Client: My target is HypA from Acetobacterium, a nickel metallochaperone for hydrogenase maturation.

Its sequence, possibly a single domain: MGRQFMARCNQCQTEFEVREGGGLDFYLLHCDTCGEEKVIRQEEVLEKIKKQDPAFSFNEKVEAIAGRCHDGHYRIKAKARCPNCQSDDYSAVTDANGEIRMTFYD

My starting minibinder, 81 residues long: EFRPKFISRKMLESIIEIVKSSPGKGYEFTRKSRRLRRPVRIRARRIGNNLDLRIRYGDEVREASLDIDDEDDRDRVLREF

Structure prediction before any mutation:
Amino acid sequence: MGRQFMARCNQCQTEFEVREGGGLDFYLLHCDTCGEEKVIRQEEVLEKIKKQDPAFSFNEKVEAIAGRCHDGHYRIKAKARCPNCQSDDYSAVTDANGEIRMTFYD
Amino acid sequence: EFRPKFISRKMLESIIEIVKSSPGKGYEFTRKSRRLRRPVRIRARRIGNNLDLRIRYGDEVREASLDIDDEDDRDRVLREF
């Protein structure tokens, strides 16, 4: 079960939308340098995983299928990053009433 | 009596973690699930260690309170919802 919310970067105050965690039938990865999201469906993983090096762990195989982002690699455990300064230090935004809003998805 | 579960254990544990790590005046959570025809809306308020939940699904509204450090309270809420 993943979650989606508006975040504010603690370094530069940029507000951006964040997803954390994949769902029932997909994996969510982030680039380990710039934080770009990549979604890979479970069906695609099942088809491609047997072409991967058998010495790799399951997560490493999924990450190999995901490939590269510009100068980084998509990782299952990497966090989202601020689109302005690439910091992974962020907090959920509160609205005018001081409330935090999040959506959980499967 | 069978009712669809509005909150899973994973979701409740995530809510408690969020409430502990991201202090705020209140929280509005939405659950979107393939098993439910409509989203579940959950308003949460924390006072001390007590977390009050108001859970809405269409016209149904349910309320519960739990101590965020009491595992038995978590189990009770999961049985009710």
């Amino acid at each position: 079960m993943g979650r989606q919310f508006m975040a504010r970067c603690n370094q530069c105050q940029t507000e951006f939308e964040v997803r954390e965690g994949g769902g029932l039938d997909f994996y969510l990865l982030h680039c380990d340098t710039c934080g770009e999201e990549k979604v890979i469906r479970q069906e695609e993983v099942l088809e491609k995983i047997k072409k991967q090096d058998p010495a790799f762990s399951f997560n490493e195989k999924v990450e190999a299928i995901a490939g590269r982002c510009h100068d980084g690699h998509y990782r299952i455990k990497a966090k989202a990053r601020c689109p302005n300064c690439q910091s992974d230090d962020y907090s959920a935004v509160t609205d005018a009433n001081g409330e935090i809003r999040m959506t959980f998805y499967d | 009596e069978f009712r669809p579960k509005f909150i899973s254990r994973k979701m409740l544990e995530s809510i408690i973690e969020i409430v502990k790590s991201s202090p705020g005046k209140g929280y509005e959570f939405t659950r979107k699930s393939r098993r439910l025809r409509r989203p579940v809306r959950i308003r949460a308020r924390r006072i001390g260690n007590n977390l009050d939940l108001r859970i809405r699904y269409g016209d149904e509204v349910r309320e519960a309170s739990l101590d965020i450090d009491d595992e038995d309270d978590r189990d009770r809420v999961l049985r009710e919802f």

Where does it sit?

Consultant: Its first strand pairs with the target's C-terminal strand, around I100 to F104, while its first helix lies against the target's M1, R3, M102 and F104. All structures and binding outcomes here are computed, not measured.

Client: How would binding shift if the binder took on E28K/K32I?

Consultant: It would probably strengthen, making this the parent. In the first strand, lysine 28 trades a salt bridge with the target's R101 for one with E99, which the glutamate likely repelled. Isoleucine 32, well suited to strands, still packs on the target's T103 and adds backbone pairing with D106. Either mutation could be responsible.

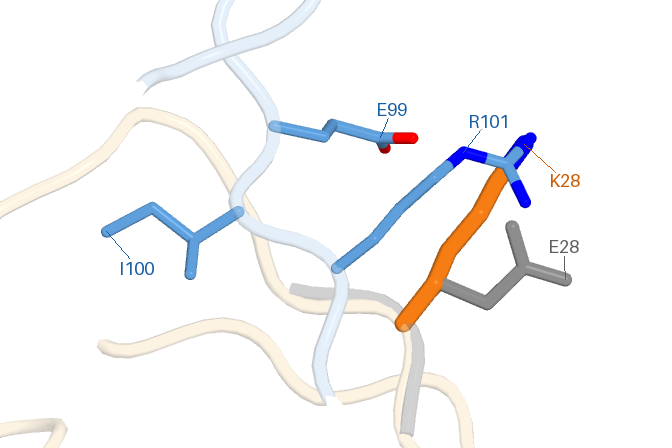
E28K beside the target's E99, I100 and R101, with the old side chain gray, the new one orange and target residues blue. Dashes in these pictures mark polar contacts in a single prediction; the text counts only contacts that most of the models share.

Client: What happens to binding in the G26H variant?

Consultant: It likely goes down. Position 26 opens the strand and keeps its backbone bond to the target's I100, but binder K25 loses its backbone bond to G98, and binder K28 stops packing on E99. The ring may crowd this junction.

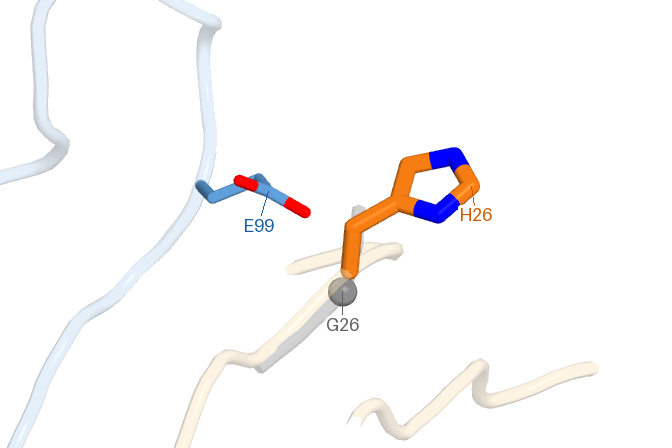
G26H near the target's E99.

Client: Is G26N a gain-of-affinity substitution?

Consultant: No, predicted affinity falls. Pairing with the target's I100 survives, but binder K25 again loses its bond to G98. Even a modest side chain seems to fit less well than glycine.

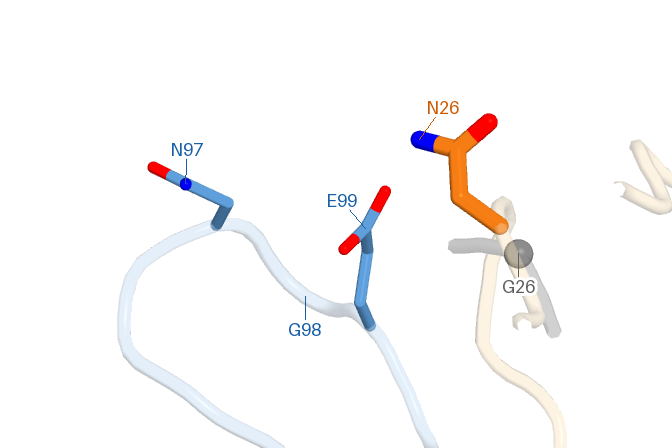
G26N with the target's N97, G98 and E99.

Client: How would binding respond to E17K/S22A?

Consultant: It would probably not shift. The helix gives up E17's salt bridge to the target's R3, which seems dispensable. In the following loop, alanine only grazes the target's I100, as serine does.

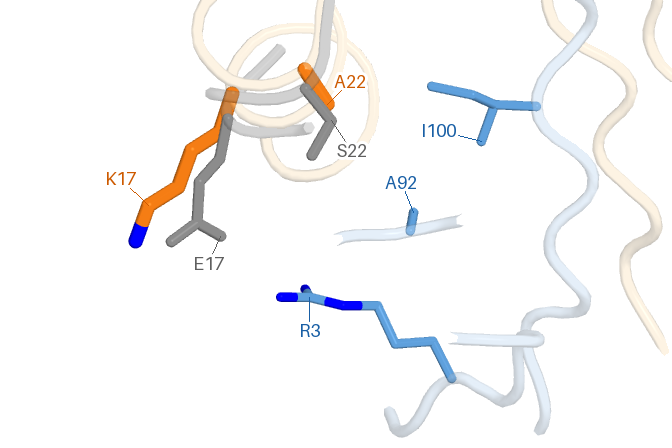
E17K/S22A with the target's R3, A92 and I100.

Client: What happens with Y27F?

Consultant: Binding likely stays put. Either ring packs from the strand onto the target's I100, suggesting the hydroxyl is unnecessary. Binder K25 loses its G98 bond here too, so that loss alone may not explain the results at position 26.

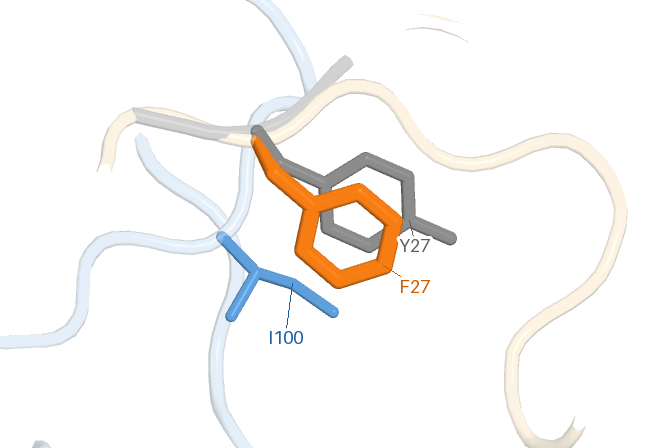
Y27F against the target's I100.

Client: Does M11Q/S22R gain affinity?

Consultant: No, it is predicted to reduce it. In the helix, glutamine keeps the target's M1 but loses F104, while the loop arginine merely brushes A92 and I100. A polar group may suit that greasy patch poorly, though either mutation could carry the cost.

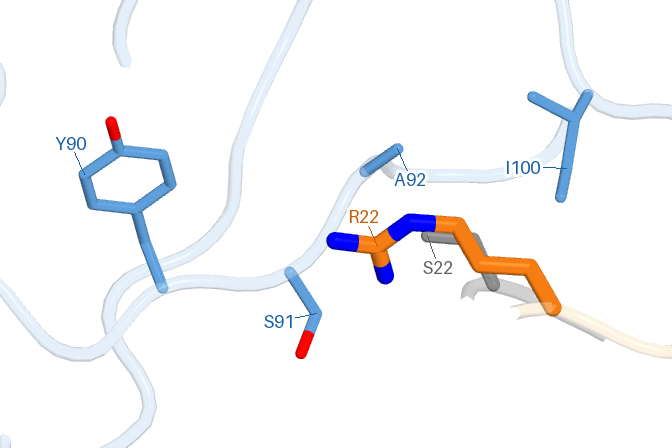
S22R near the target's Y90, S91, A92 and I100.

Client: How would binding shift with M11F/P23V?

Consultant: It would probably hold steady. Phenylalanine packs on the target's M1 and F104 just as methionine does, keeping the patch hydrophobic. The loop valine gives up only proline's faint touch on the target's I100.

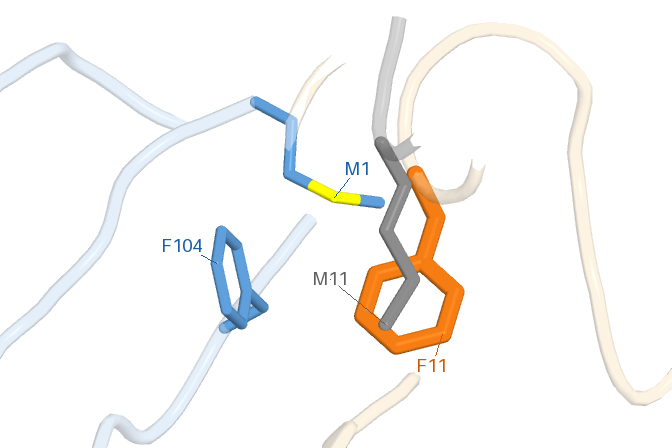
M11F against the target's M1 and F104.

Client: What happens in the S22F variant?

Consultant: Binding likely stays level. The ring reaches from the loop to the target's F5, A92 and M102, while binder T30 stops packing on T103. These may offset each other; extra contact need not mean a predicted gain.

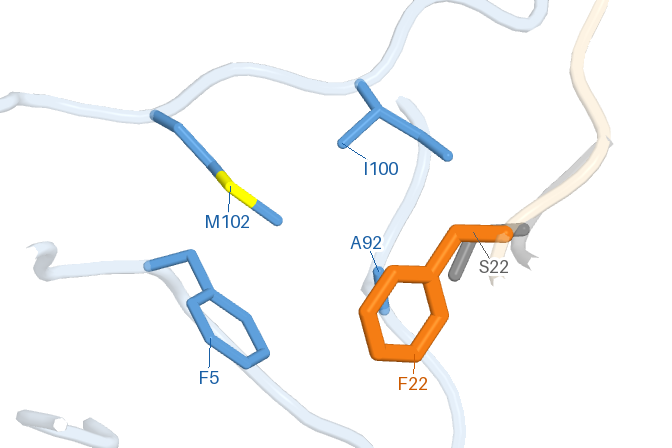
S22F among the target's F5, A92, I100 and M102.

Client: Is K25R/I32L a gain in affinity?

Consultant: No, predicted affinity is unchanged. Arginine keeps the loop's hold on the target's G98, and leucine preserves the packing on T103 and the pairing with F104 and D106. Both swaps are conservative, and backbone bonds can survive a change of side chain.

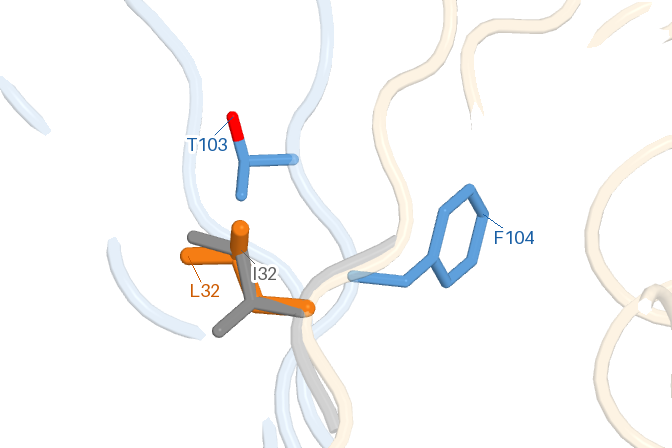
I32L beside the target's T103 and F104.

Client: How would binding shift under M11K/S33N?

Consultant: It would likely weaken sharply. Lysine still packs on the target's M1 and F104 and even forms a salt bridge with D106, but it brings charge into a hydrophobic patch. Just past the strand, asparagine loses serine's hydrogen bond to the target's D106, and the helix loses contacts with R3 and F104. Both mutations may contribute.

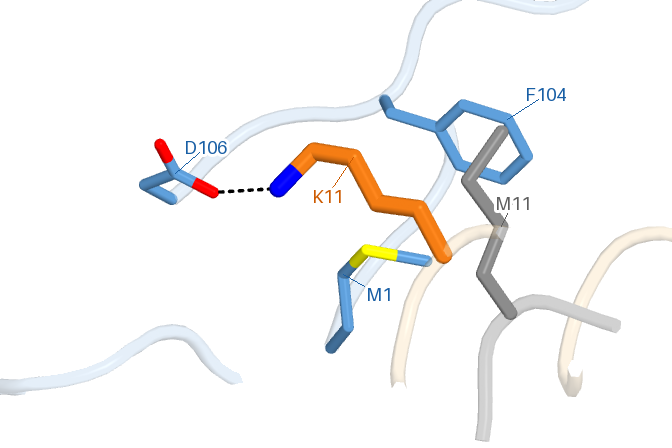
M11K with the target's M1, F104 and D106.

Client: What happens to binding with R31F?

Consultant: It likely goes up, and this becomes the parent. The strand position exchanges a salt bridge to the target's D106 for packing on M1 and F104, while binder M11 and I15 give up their contact with F104. Covering that nonpolar surface with a ring is presumably worth more than the charge pair.

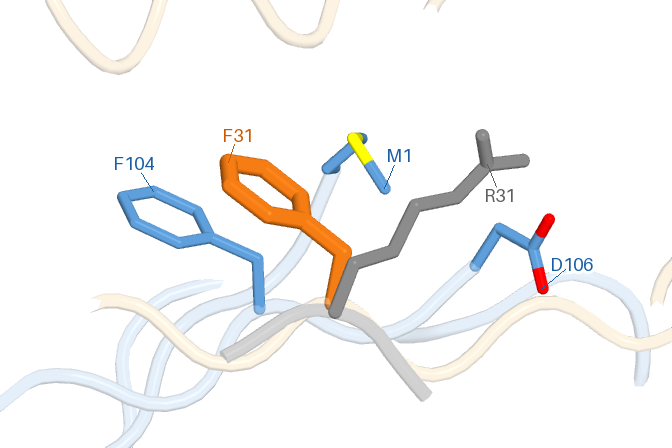
R31F with the target's M1, F104 and D106.

Client: Does G26D raise affinity?

Consultant: No, it lowers the predicted affinity. The backbone bond to the target's I100 persists, but aspartate places a negative charge near E99. Repulsion may add to the cost of replacing glycine.

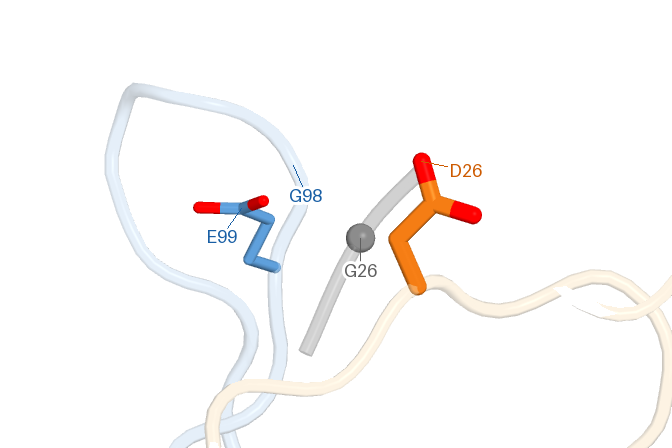
G26D near the target's G98 and E99.

Client: How would binding change with Y27M?

Consultant: It would likely weaken. Methionine still packs on the target's I100, but binder I18 loses R3 and binder T30 loses T103, even as the helix regains some contact with F104. Since phenylalanine is tolerated, a flat ring probably supports this region better than a flexible chain.

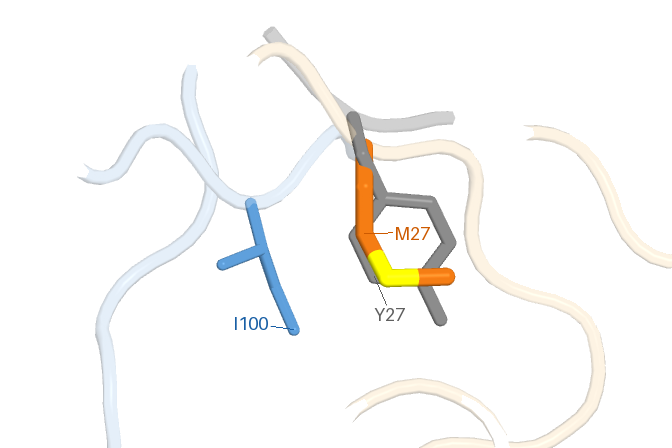
Y27M against the target's I100.

Client: What happens in the G26A/F29E variant?

Consultant: Binding likely drops steeply, and no reliable pose emerges, so there are no new contacts to read. In the parent, the strand's F29 packs on the target's M102 and F104, where a carboxylate would plausibly be costly. Glycine 26 goes too, however, so the blame cannot be divided.

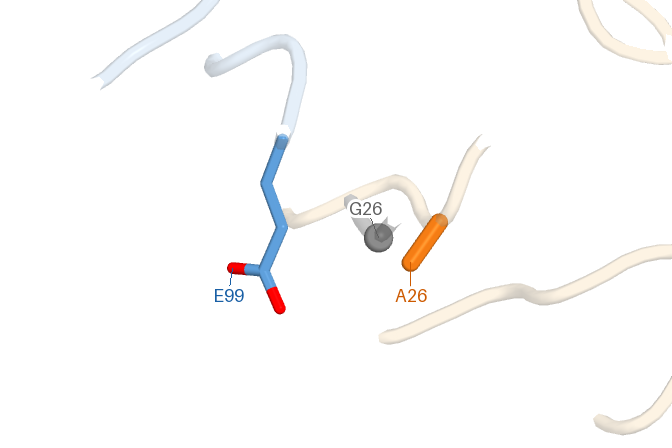
G26A near the target's E99.

Client: Is G26L/R34H a gain-of-affinity pair?

Consultant: No, affinity is expected to fall. Leucine adds packing on the target's E99. In the loop after the strand, histidine gains a hydrogen bond to the target's D106 but loses arginine's salt bridge with D25. That loss or the missing glycine could explain it.

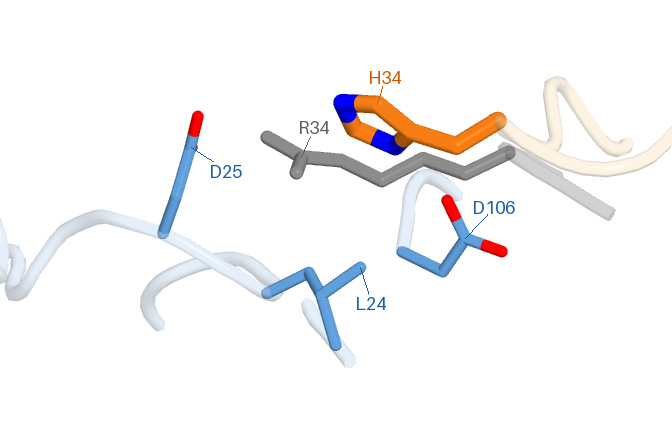
R34H with the target's L24, D25 and D106.

Client: How would binding shift with G26H/I32K?

Consultant: It would likely weaken. Lysine 32 keeps the target's T103 but loses backbone pairing with D106, and binder K28 loses its salt bridge to E99. G26H is unfavorable by itself, so lysine's share is unclear.

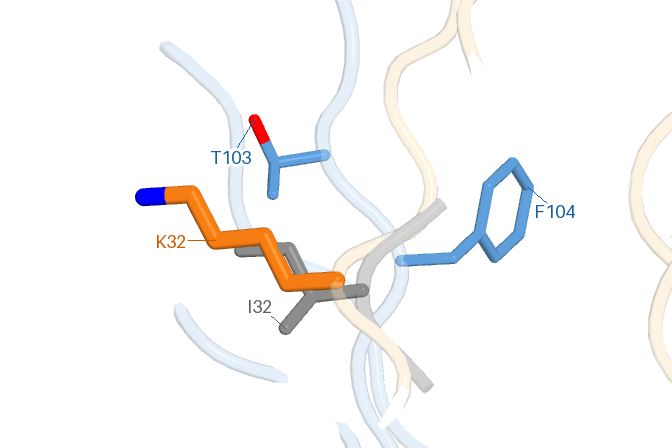
I32K beside the target's T103 and F104.

Client: What happens to binding with G24A/R34K?

Consultant: It likely goes up, giving a new parent. In the loop before the strand, glycine 24 scarcely touches the target's G98, whereas alanine packs on I100 and may steady the turn. Lysine 34 loses packing on the target's L24 but keeps the D25 salt bridge and the backbone bond to D106. The added methyl is a plausible cause, though no variant isolates it.

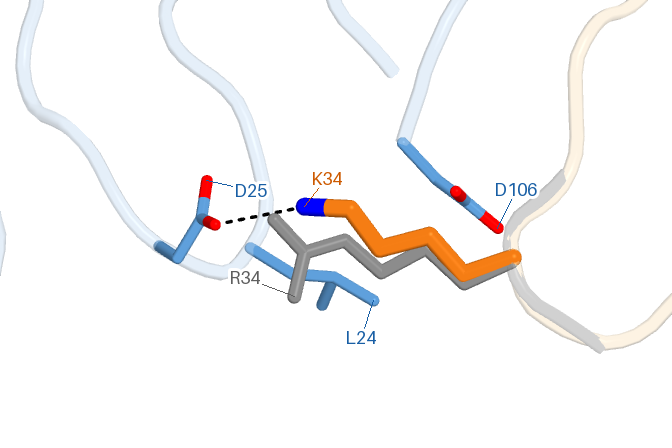
R34K with the target's L24, D25 and D106.

Client: Which design comes out best overall?

Consultant: That parent, carrying G24A/E28K/R31F/K32I/R34K. It is predicted to bind far better than the starting design, with a confidently modelled interface.

Its sequence: EFRPKFISRKMLESIIEIVKSSPAKGYKFTFISKRLRRPVRIRARRIGNNLDLRIRYGDEVREASLDIDDEDDRDRVLREF

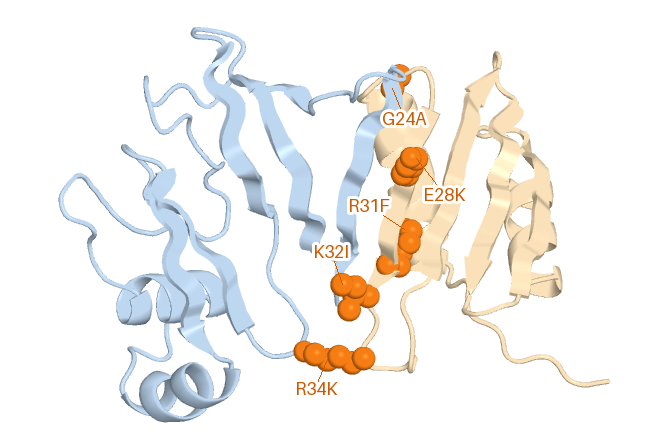
The whole final complex, with the target pale blue, the binder pale orange and side chains that differ from the start as orange spheres.

Client: So what does this target want from a binder?

Consultant: The predictions favor backbone pairing from binder positions 25 to 34 along the target's G98 to D106, backed by hydrophobic side chains. They favor aromatic rings at binder 27 against the target's I100, at 29 against M102 and F104, and at 31 against M1 and F104, with a nonpolar residue at 11 nearby.

With less certainty, since these change only in pairs, they favor alanine at binder 24, isoleucine or leucine at 32, serine at 33, and positive charges at 28 and 34 facing the target's E99 and D25. Binder 17, 22 and 23 look more forgiving.

They argue against replacing the binder's glycine 26 or giving up the ring at 27, and more tentatively against polar or charged residues at 11 and 29, where the target offers a hydrophobic surface.